# Side-chain swaps in a nanobody against an Aureispira cytochrome c domain

The target was a cytochrome c domain-containing protein from Aureispira.

Target sequence: MNQTIRWVLLPAFLCLISCTSETTVADTPQPTAKVTSSIESKEGKKLFLQHCASCHNMNMVDDMTGPALYKVTERWSNKEDLIHFIQNPQELINNNHERAVKIAALWPSEMTAFPQLDSVAIEAILAFVDEKGAKNK

Starting nanobody, numbered sequentially rather than by an antibody scheme: QVKLEESGGGLVQAGRSLRLSCAASEHPFSNSAMGWFRQAPGKERESVAVIILKGDTISYADSVKGRFTISRDNAKKTLYLQMNSLKPEDTAVYYCAAKDLRKPSGFSWGQGTQVTVSS

Modelled complex:
Amino acid sequence: MNQTIRWVLLPAFLCLISCTSETTVADTPQPTAKVTSSIESKEGKKLFLQHCASCHNMNMVDDMTGPALYKVTERWSNKEDLIHFIQNPQELINNNHERAVKIAALWPSEMTAFPQLDSVAIEAILAFVDEKGAKNK
Amino acid sequence: QVKLEESGGGLVQAGRSLRLSCAASEHPFSNSAMGWFRQAPGKERESVAVIILKGDTISYADSVKGRFTISRDNAKKTLYLQMNSLKPEDTAVYYCAAKDLRKPSGFSWGQGTQVTVSS
């Protein structure tokens, strides 16, 4: 009795084995994640100041014309909906998105649409929000 | 355009109660929110309690949960705010508001009623 059905999938080859050896760049500390995060925060700060700071407090913990933004991603069931809300709030409201409708009912000022901000730009903004809010909590 | 008129404000000692009423000129749209907002001197207007009429969803500000109760009487076209255990920080002008959630424009507002809570 045999159960051998493992055939047929051939990924040709890809042996693009970019096998970098373990001794790749020994004199580079592994701060890549930290450096990348710092760069995202600087771009996120610039974008926040350009688009968000007129209504959202820079300290992320106090309400202003709009809500305090510390931990805003935790208030959404998924980040993609938050990104779409920033790009086009009225679309989510018109589609009866539960979180978007609640925001529209609770806040007197309408949130402006930002269709020109792509997901990369918005993620940089959210990274800045998280960093700044963590310092001021 | 709905017209809103608040009543029931006044001066009250801390720990006591007030009931605010808001008479609406017409029934709200089914895709509407109604609520109470307040503005203290030098502060932005903030939500106190709102009802999202589709689904009857109620939300309260954290600072008033357990003390304030929003309710409505559709036959009378009236929104209520029962305010118990009042604190000096509840001192503000209280506004009734209605919003058609399908429109990108803002709320319809009443003229406001002053609530002053003395210690």
């Amino acid at each position: 009795m045999n159960q051998t059905i493992r055939w047929v999938l051939l990924p040709a080859f890809l042996c693009l084995i970019s096998c970098t050896s373990e001794t790749t760049v020994a004199d580079t500390p592994q701060p890549t994640a930290k450096v990348t995060s710092s760069i995202e925060s600087k771009e996120g700060k610039k974008l926040f100041l350009q688009h968000c700071a007129s209504c959202h407090n820079m300290n992320m913990v106090d309400d202003m014309t709009g809500p305090a933004l510390y931990k805003v991603t935790e208030r959404w069931s998924n980040k993609e909906d938050l990104i779409h809300f920033i790009q086009n709030p009225q679309e989510l409201i018109n589609n009866n998105h539960e979180r978007a409708v609640k925001i529209a009912a609770l806040w007197p000022s309408e949130m402006t649409a930002f269709p020109q901000l792509d997901s990369v730009a918005i993620e940089a903004i959210l990274a800045f929000v998280d960093e700044k809010g963590a310092k001021n909590k | 355009q709905v017209k809103l008129e608040e009543s029931g404000g006044g001066l009250v000692q801390a720990g006591r109660s007030l009931r605010l009423s808001c008479a609406a000129s017409e029934h709200p749209f089914s895709n509407s929110a109604m609520g109470w907002f307040r503005q203290a001197p030098g502060k932005e207007r903030e939500s106190v309690a709102v009802i999202i009429l589709k689904g009857d969803t109620i939300s309260y500000a954290d600072s008033v949960k357990g003390r304030f109760t929003i309710s409505r009487d559709n036959a009378k076209k009236t929104l209520y705010l029962q305010m118990n255990s009042l604190k000096p920080e509840d001192t503000a002008v209280y506004y009734c508001a209605a919003k058609d959630l399908r429109k990108p424009s803002g709320f319809s507002w009443g003229q406001g009623t002053q609530v002053t809570v003395s210690s």

All structures and binding effects here came from computation, not measurement.

## 1. N31H, T57I, P104A

With N31H, T57I and P104A introduced, the predicted verdict for binding was impairment. Binder Pro104 in CDR3 had rested against target Gln90, while Asn31 in CDR1 and Thr57 in CDR2 had no stable partners. The variant could not be placed reliably, and no single swap could be blamed.

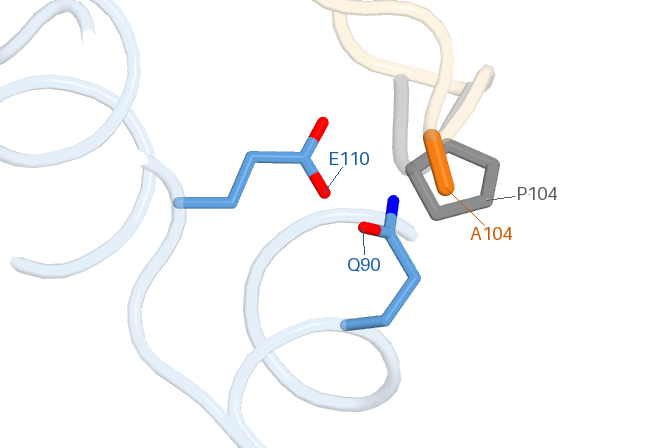
P104A near target Gln90 and Glu110, with the old side chain gray, the new one orange and target residues blue. Dashes in these pictures mark polar contacts in a single prediction; some don't hold up in repeat predictions, and the text doesn't count them.

## 2. T57I, P104A, S105R

The note on T57I, P104A and S105R read: probably a worse binder, by prediction. Binder Ser105 in CDR3 had grazed target Glu110. Arginine could in principle pair with that acid, but no dependable complex emerged to show it.

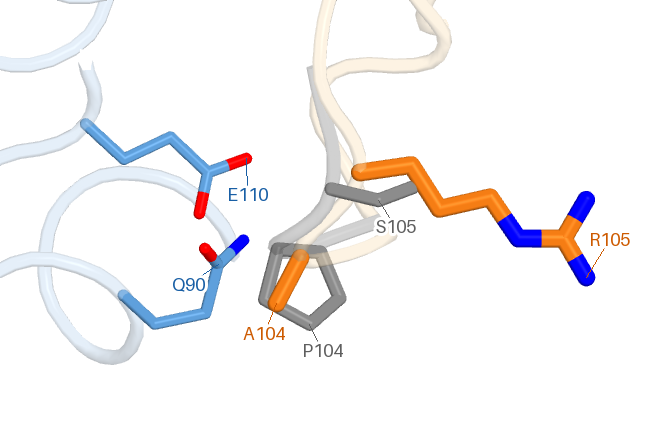
P104A and S105R near target Gln90 and Glu110.

## 3. A33M

Honestly, the A33M mutant looked like a large step backward in predicted binding. Binder Ala33 in CDR1 had sat against Ala105 on a target helix, and the variant found no convincing fit. Two facing methyl groups allow a close approach, probably leaving too little room for methionine.

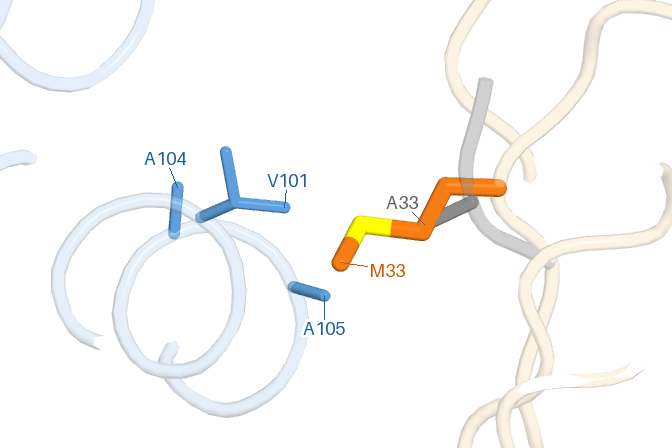
A33M laid onto the earlier design's pose, with target Val101, Ala104 and Ala105.

## 4. P104S

With P104S introduced, the computed verdict was essentially no change. Proline's packing on target Gln90 gave way to a serine hydrogen bond with target Glu110, apparently an even trade. The starting design remained the running best.

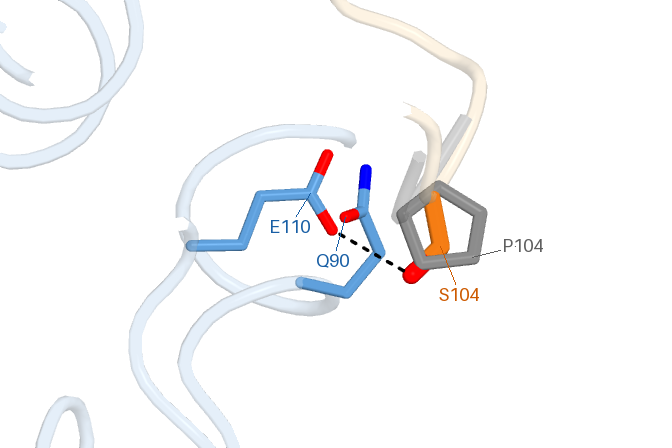
P104S with target Gln90 and Glu110, the old binder laid onto the new pose.

## 5. K54P

K54P went down as probably a better binder in the model, and became the running best. Binder Lys54 in CDR2 had only brushed target Asn96, and proline made no lasting contact. Elsewhere, binder Ser59 gained packing against target Leu106. Proline restricts the backbone, so it may have helped by shaping the loop.

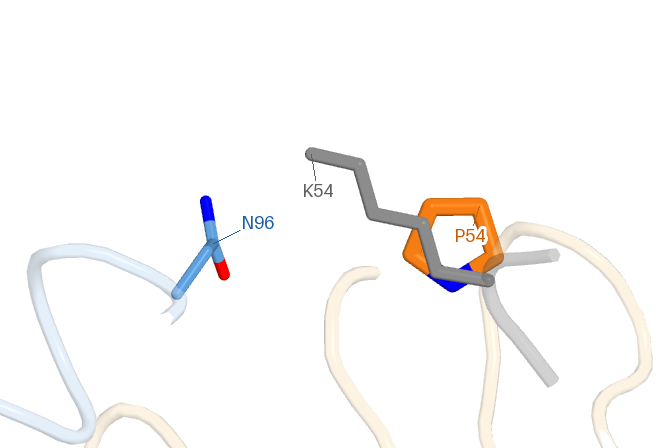
K54P near target Asn96.

## 6. K99Y, S105Y, F107M

The K99Y, S105Y, F107M mutant looked like a major predicted setback. In CDR3, Lys99 had formed a salt bridge with target Glu110, Ser105 had skimmed the same acid, and Phe107 had covered target Ala105 and Pro108. No trustworthy pose remained. Losing the charge pair or the ring's packing could explain this, though the swaps were not separated.

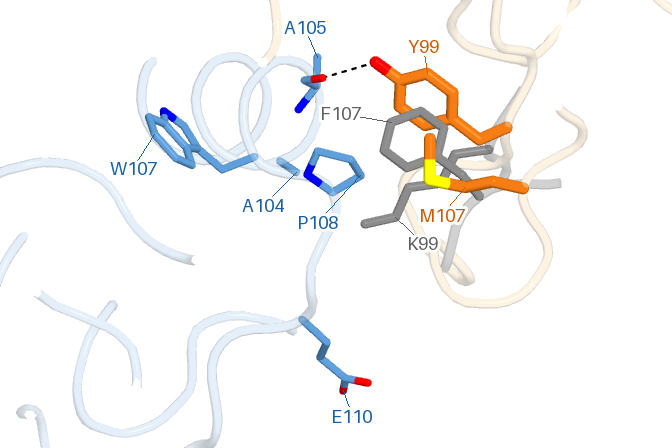
K99Y and F107M with target Ala104, Ala105, Trp107, Pro108 and Glu110.

## 7. P104A

With P104A alone, the verdict for predicted binding was little or no change. Proline had packed against target Gln90, whereas alanine only grazed Gln90 and Glu110. As with serine, the ring seemed dispensable. The swap was not kept here.

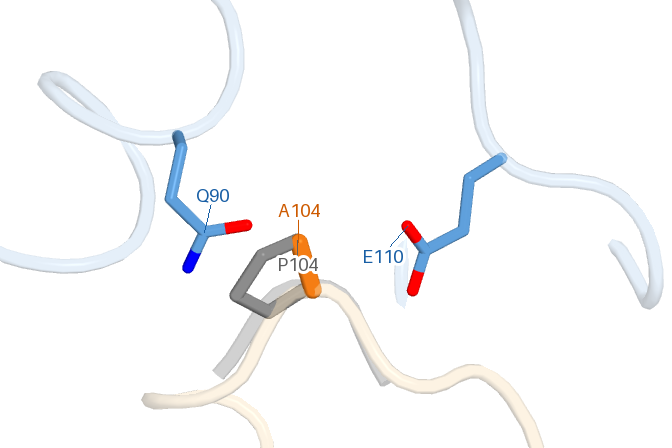
P104A beside target Gln90 and Glu110.

## 8. N31H

The note on N31H read: probably a better binder, as computed. Asparagine and histidine at this CDR1 position both made only glancing contact with target Asn96, so the contacts did not explain the gain. N31H joined K54P in the running best.

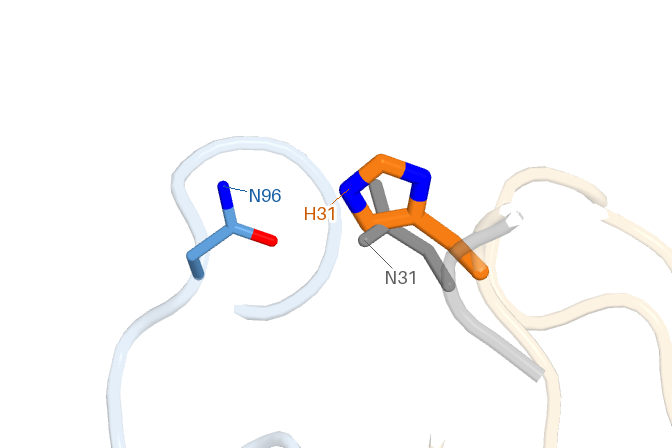
N31H near target Asn96.

## 9. L101T

Frankly, the L101T mutant looked like a long step backward in the prediction. Binder Leu101 in CDR3 had packed against target Ala104 while its backbone hydrogen-bonded to target Gln90. The variant had no reliable placement, perhaps because the shorter, more polar threonine could not cover that nonpolar patch.

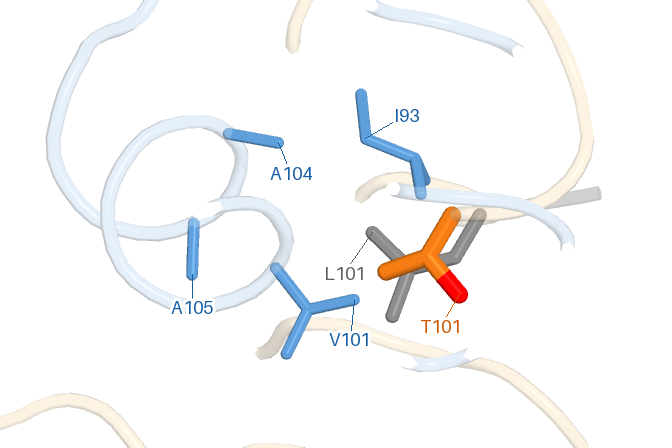
L101T with target Ile93, Val101, Ala104 and Ala105.

## 10. L101W

With L101W introduced, the predicted verdict was severe impairment. The pose was too uncertain to confirm either of leucine's contacts, with target Gln90 and Ala104. Tryptophan is hydrophobic but much bulkier, which suggested, alongside threonine, that this site selected for size and shape.

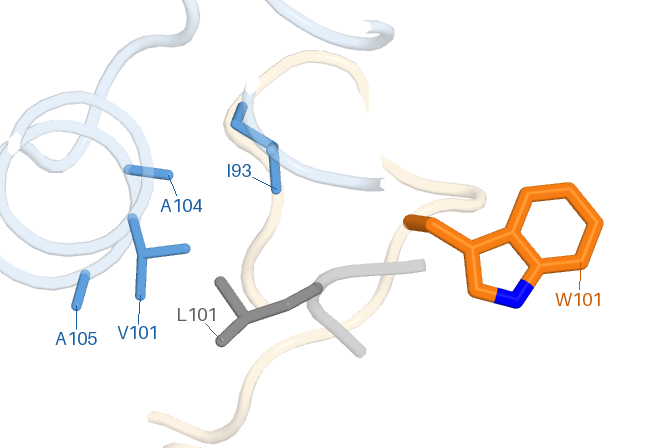
L101W laid onto the earlier design's pose, with target Ile93, Val101, Ala104 and Ala105.

## 11. L101R, S105N, G106H

L101R, S105N and G106H went down as probably a far worse binder in the model. Besides removing the leucine, they replaced Ser105, which had brushed target Glu110, and Gly106, whose backbone had hydrogen-bonded to it. No credible complex resulted. Charge on a nonpolar patch or lost glycine flexibility might have contributed.

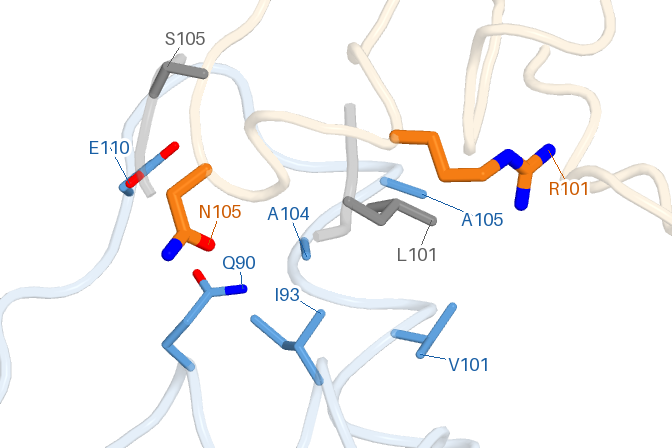
L101R and S105N laid onto the earlier design's pose, with target residues including Gln90, Ala104 and Glu110.

## 12. F29S, T57I, P104A

The F29S, T57I, P104A mutant looked like an improvement in predicted binding, and all three swaps entered the running best. Binder positions 29 in CDR1 and 57 in CDR2 had no persistent contact before or after. Pro104 had by now only grazed target Gln90 and Glu110, and alanine grazed just Gln90. These contacts left the gain unexplained. Every swap from the first variant was now present, suggesting that their effect depended on the accompanying K54P, F29S or both.

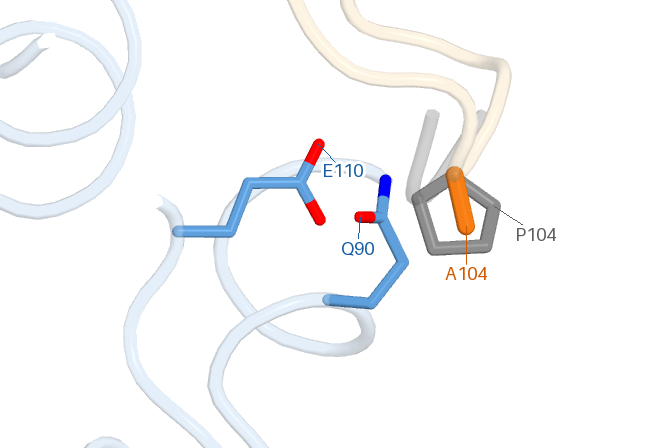
P104A with target Gln90 and Glu110.

## 13. R102Y

With R102Y introduced, the modelled verdict was about the same binding. Binder Arg102 in CDR3 had hydrogen-bonded to target Asn96. Tyrosine did likewise and added packing on target Asn94, so the positive charge seemed unnecessary. The running best kept arginine.

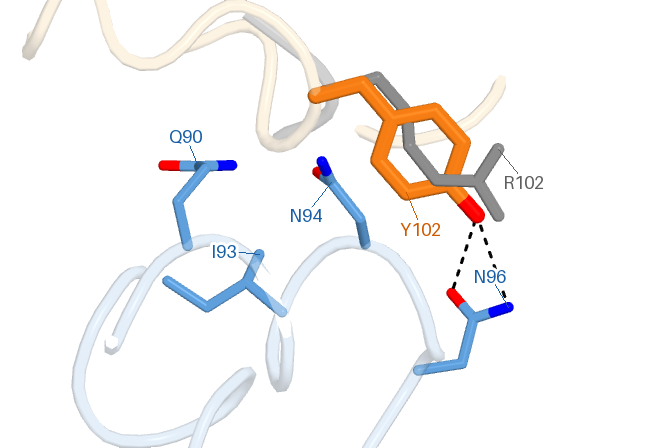
R102Y with target Gln90, Ile93, Asn94 and Asn96.

## 14. H31N, R102S, F107Y

The note on H31N, R102S and F107Y read: probably a worse binder, by prediction. Binder Asn31 still brushed target Asn96, but Ser102 lost the hydrogen bond to it. Binder Tyr107 stayed against target Ala105 and hydrogen-bonded to its backbone, while giving up Pro108. Binder Ile52 gained packing on target Val101, and Ser59 left target Leu106. The losses may have outweighed the gains, but no swap was isolated.

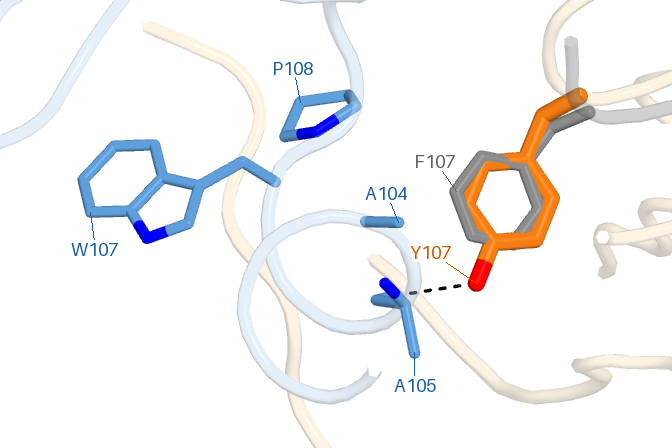
F107Y with target Ala104, Ala105, Trp107 and Pro108.

## 15. H31N, R102Y, K103G

Honestly, the H31N, R102Y, K103G mutant looked like a predicted step backward. Binder Tyr102 packed against target Ile93 and Asn94 and bonded to Asn96, while positions 31 and 103 lost faint contacts with target Asn96 and Gln90, respectively. Binder Leu101 reached target Ala105, but framework Ser47 lost its hydrogen bond to the target Leu106 backbone. Since R102Y alone had been neutral and N31H favorable, the reversal at 31 was a plausible contributor, though K103G could not be excluded.

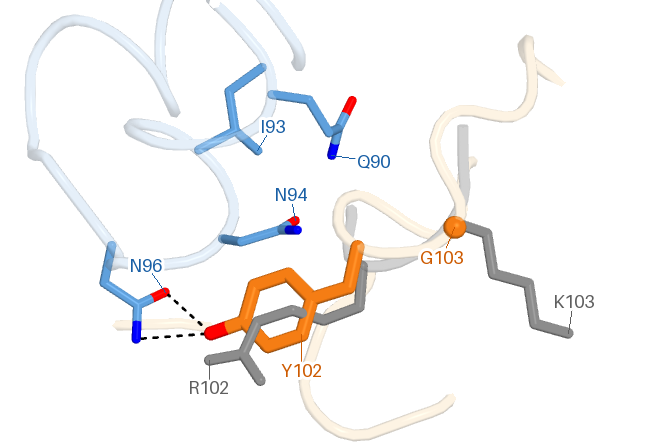
R102Y and K103G with target Gln90, Ile93, Asn94 and Asn96.

## 16. I52W

With I52W introduced, the computed verdict was severe impairment. Binder Ile52 in CDR2 had leaned on target Ala105, and the variant could not be positioned with confidence. As with A33M, extra bulk probably crowded the helix.

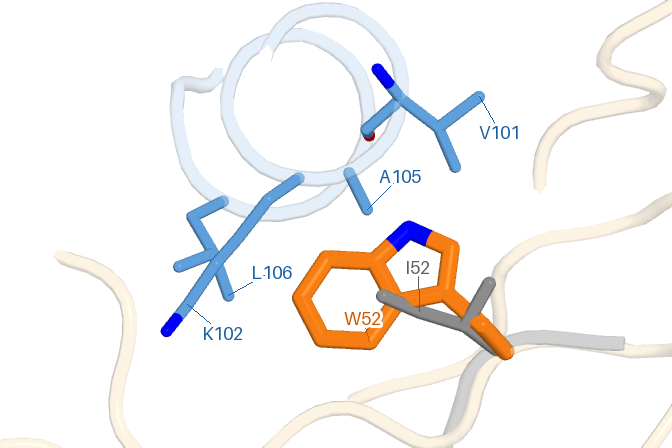
I52W laid onto the earlier design's pose, with target Val101, Lys102, Ala105 and Leu106.

## The overall best and what the predictions favored

Variant 12 was the overall best, carrying F29S, N31H, K54P, T57I and P104A. It was predicted to bind far better than the start, with a confidently modelled interface.

Final sequence: QVKLEESGGGLVQAGRSLRLSCAASEHPSSHSAMGWFRQAPGKERESVAVIILPGDIISYADSVKGRFTISRDNAKKTLYLQMNSLKPEDTAVYYCAAKDLRKASGFSWGQGTQVTVSS

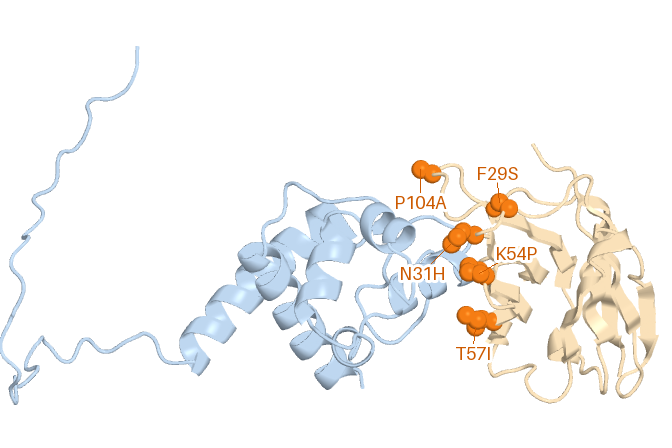
The whole final complex, with the target pale blue, the binder pale orange and side chains that differ from the start as orange spheres.

The predictions favored a snug, mostly nonpolar surface around target Ala104, Ala105, Leu106 and Pro108. The binder supplied small Ala33, aliphatic Val50, Ile52 and Leu101, and aromatic Phe37, Phe107 and Trp109. Its Ser47 and Ser59 also lay against target Leu106, Arg45 against Pro108, and Glu44 against Met64, although these four were never varied.

Polar links completed the modelled interface. Binder Lys99 paired with target Glu110 and bonded to the Ala104 backbone, and Ser47 bonded to the target Leu106 backbone. The backbones of binder Leu101 and Gly106 held target Gln90 and Glu110, respectively. At binder position 102, either arginine or tyrosine could reach target Asn96, while position 104 tolerated proline, serine or alanine.

Predicted gains came at the margins, including proline at 54 and histidine at 31. The predictions favored preserving the central contacts, avoiding bulk at 33 and 52, keeping leucine at 101, and avoiding combined CDR3 swaps that removed Lys99, Gly106 or Phe107.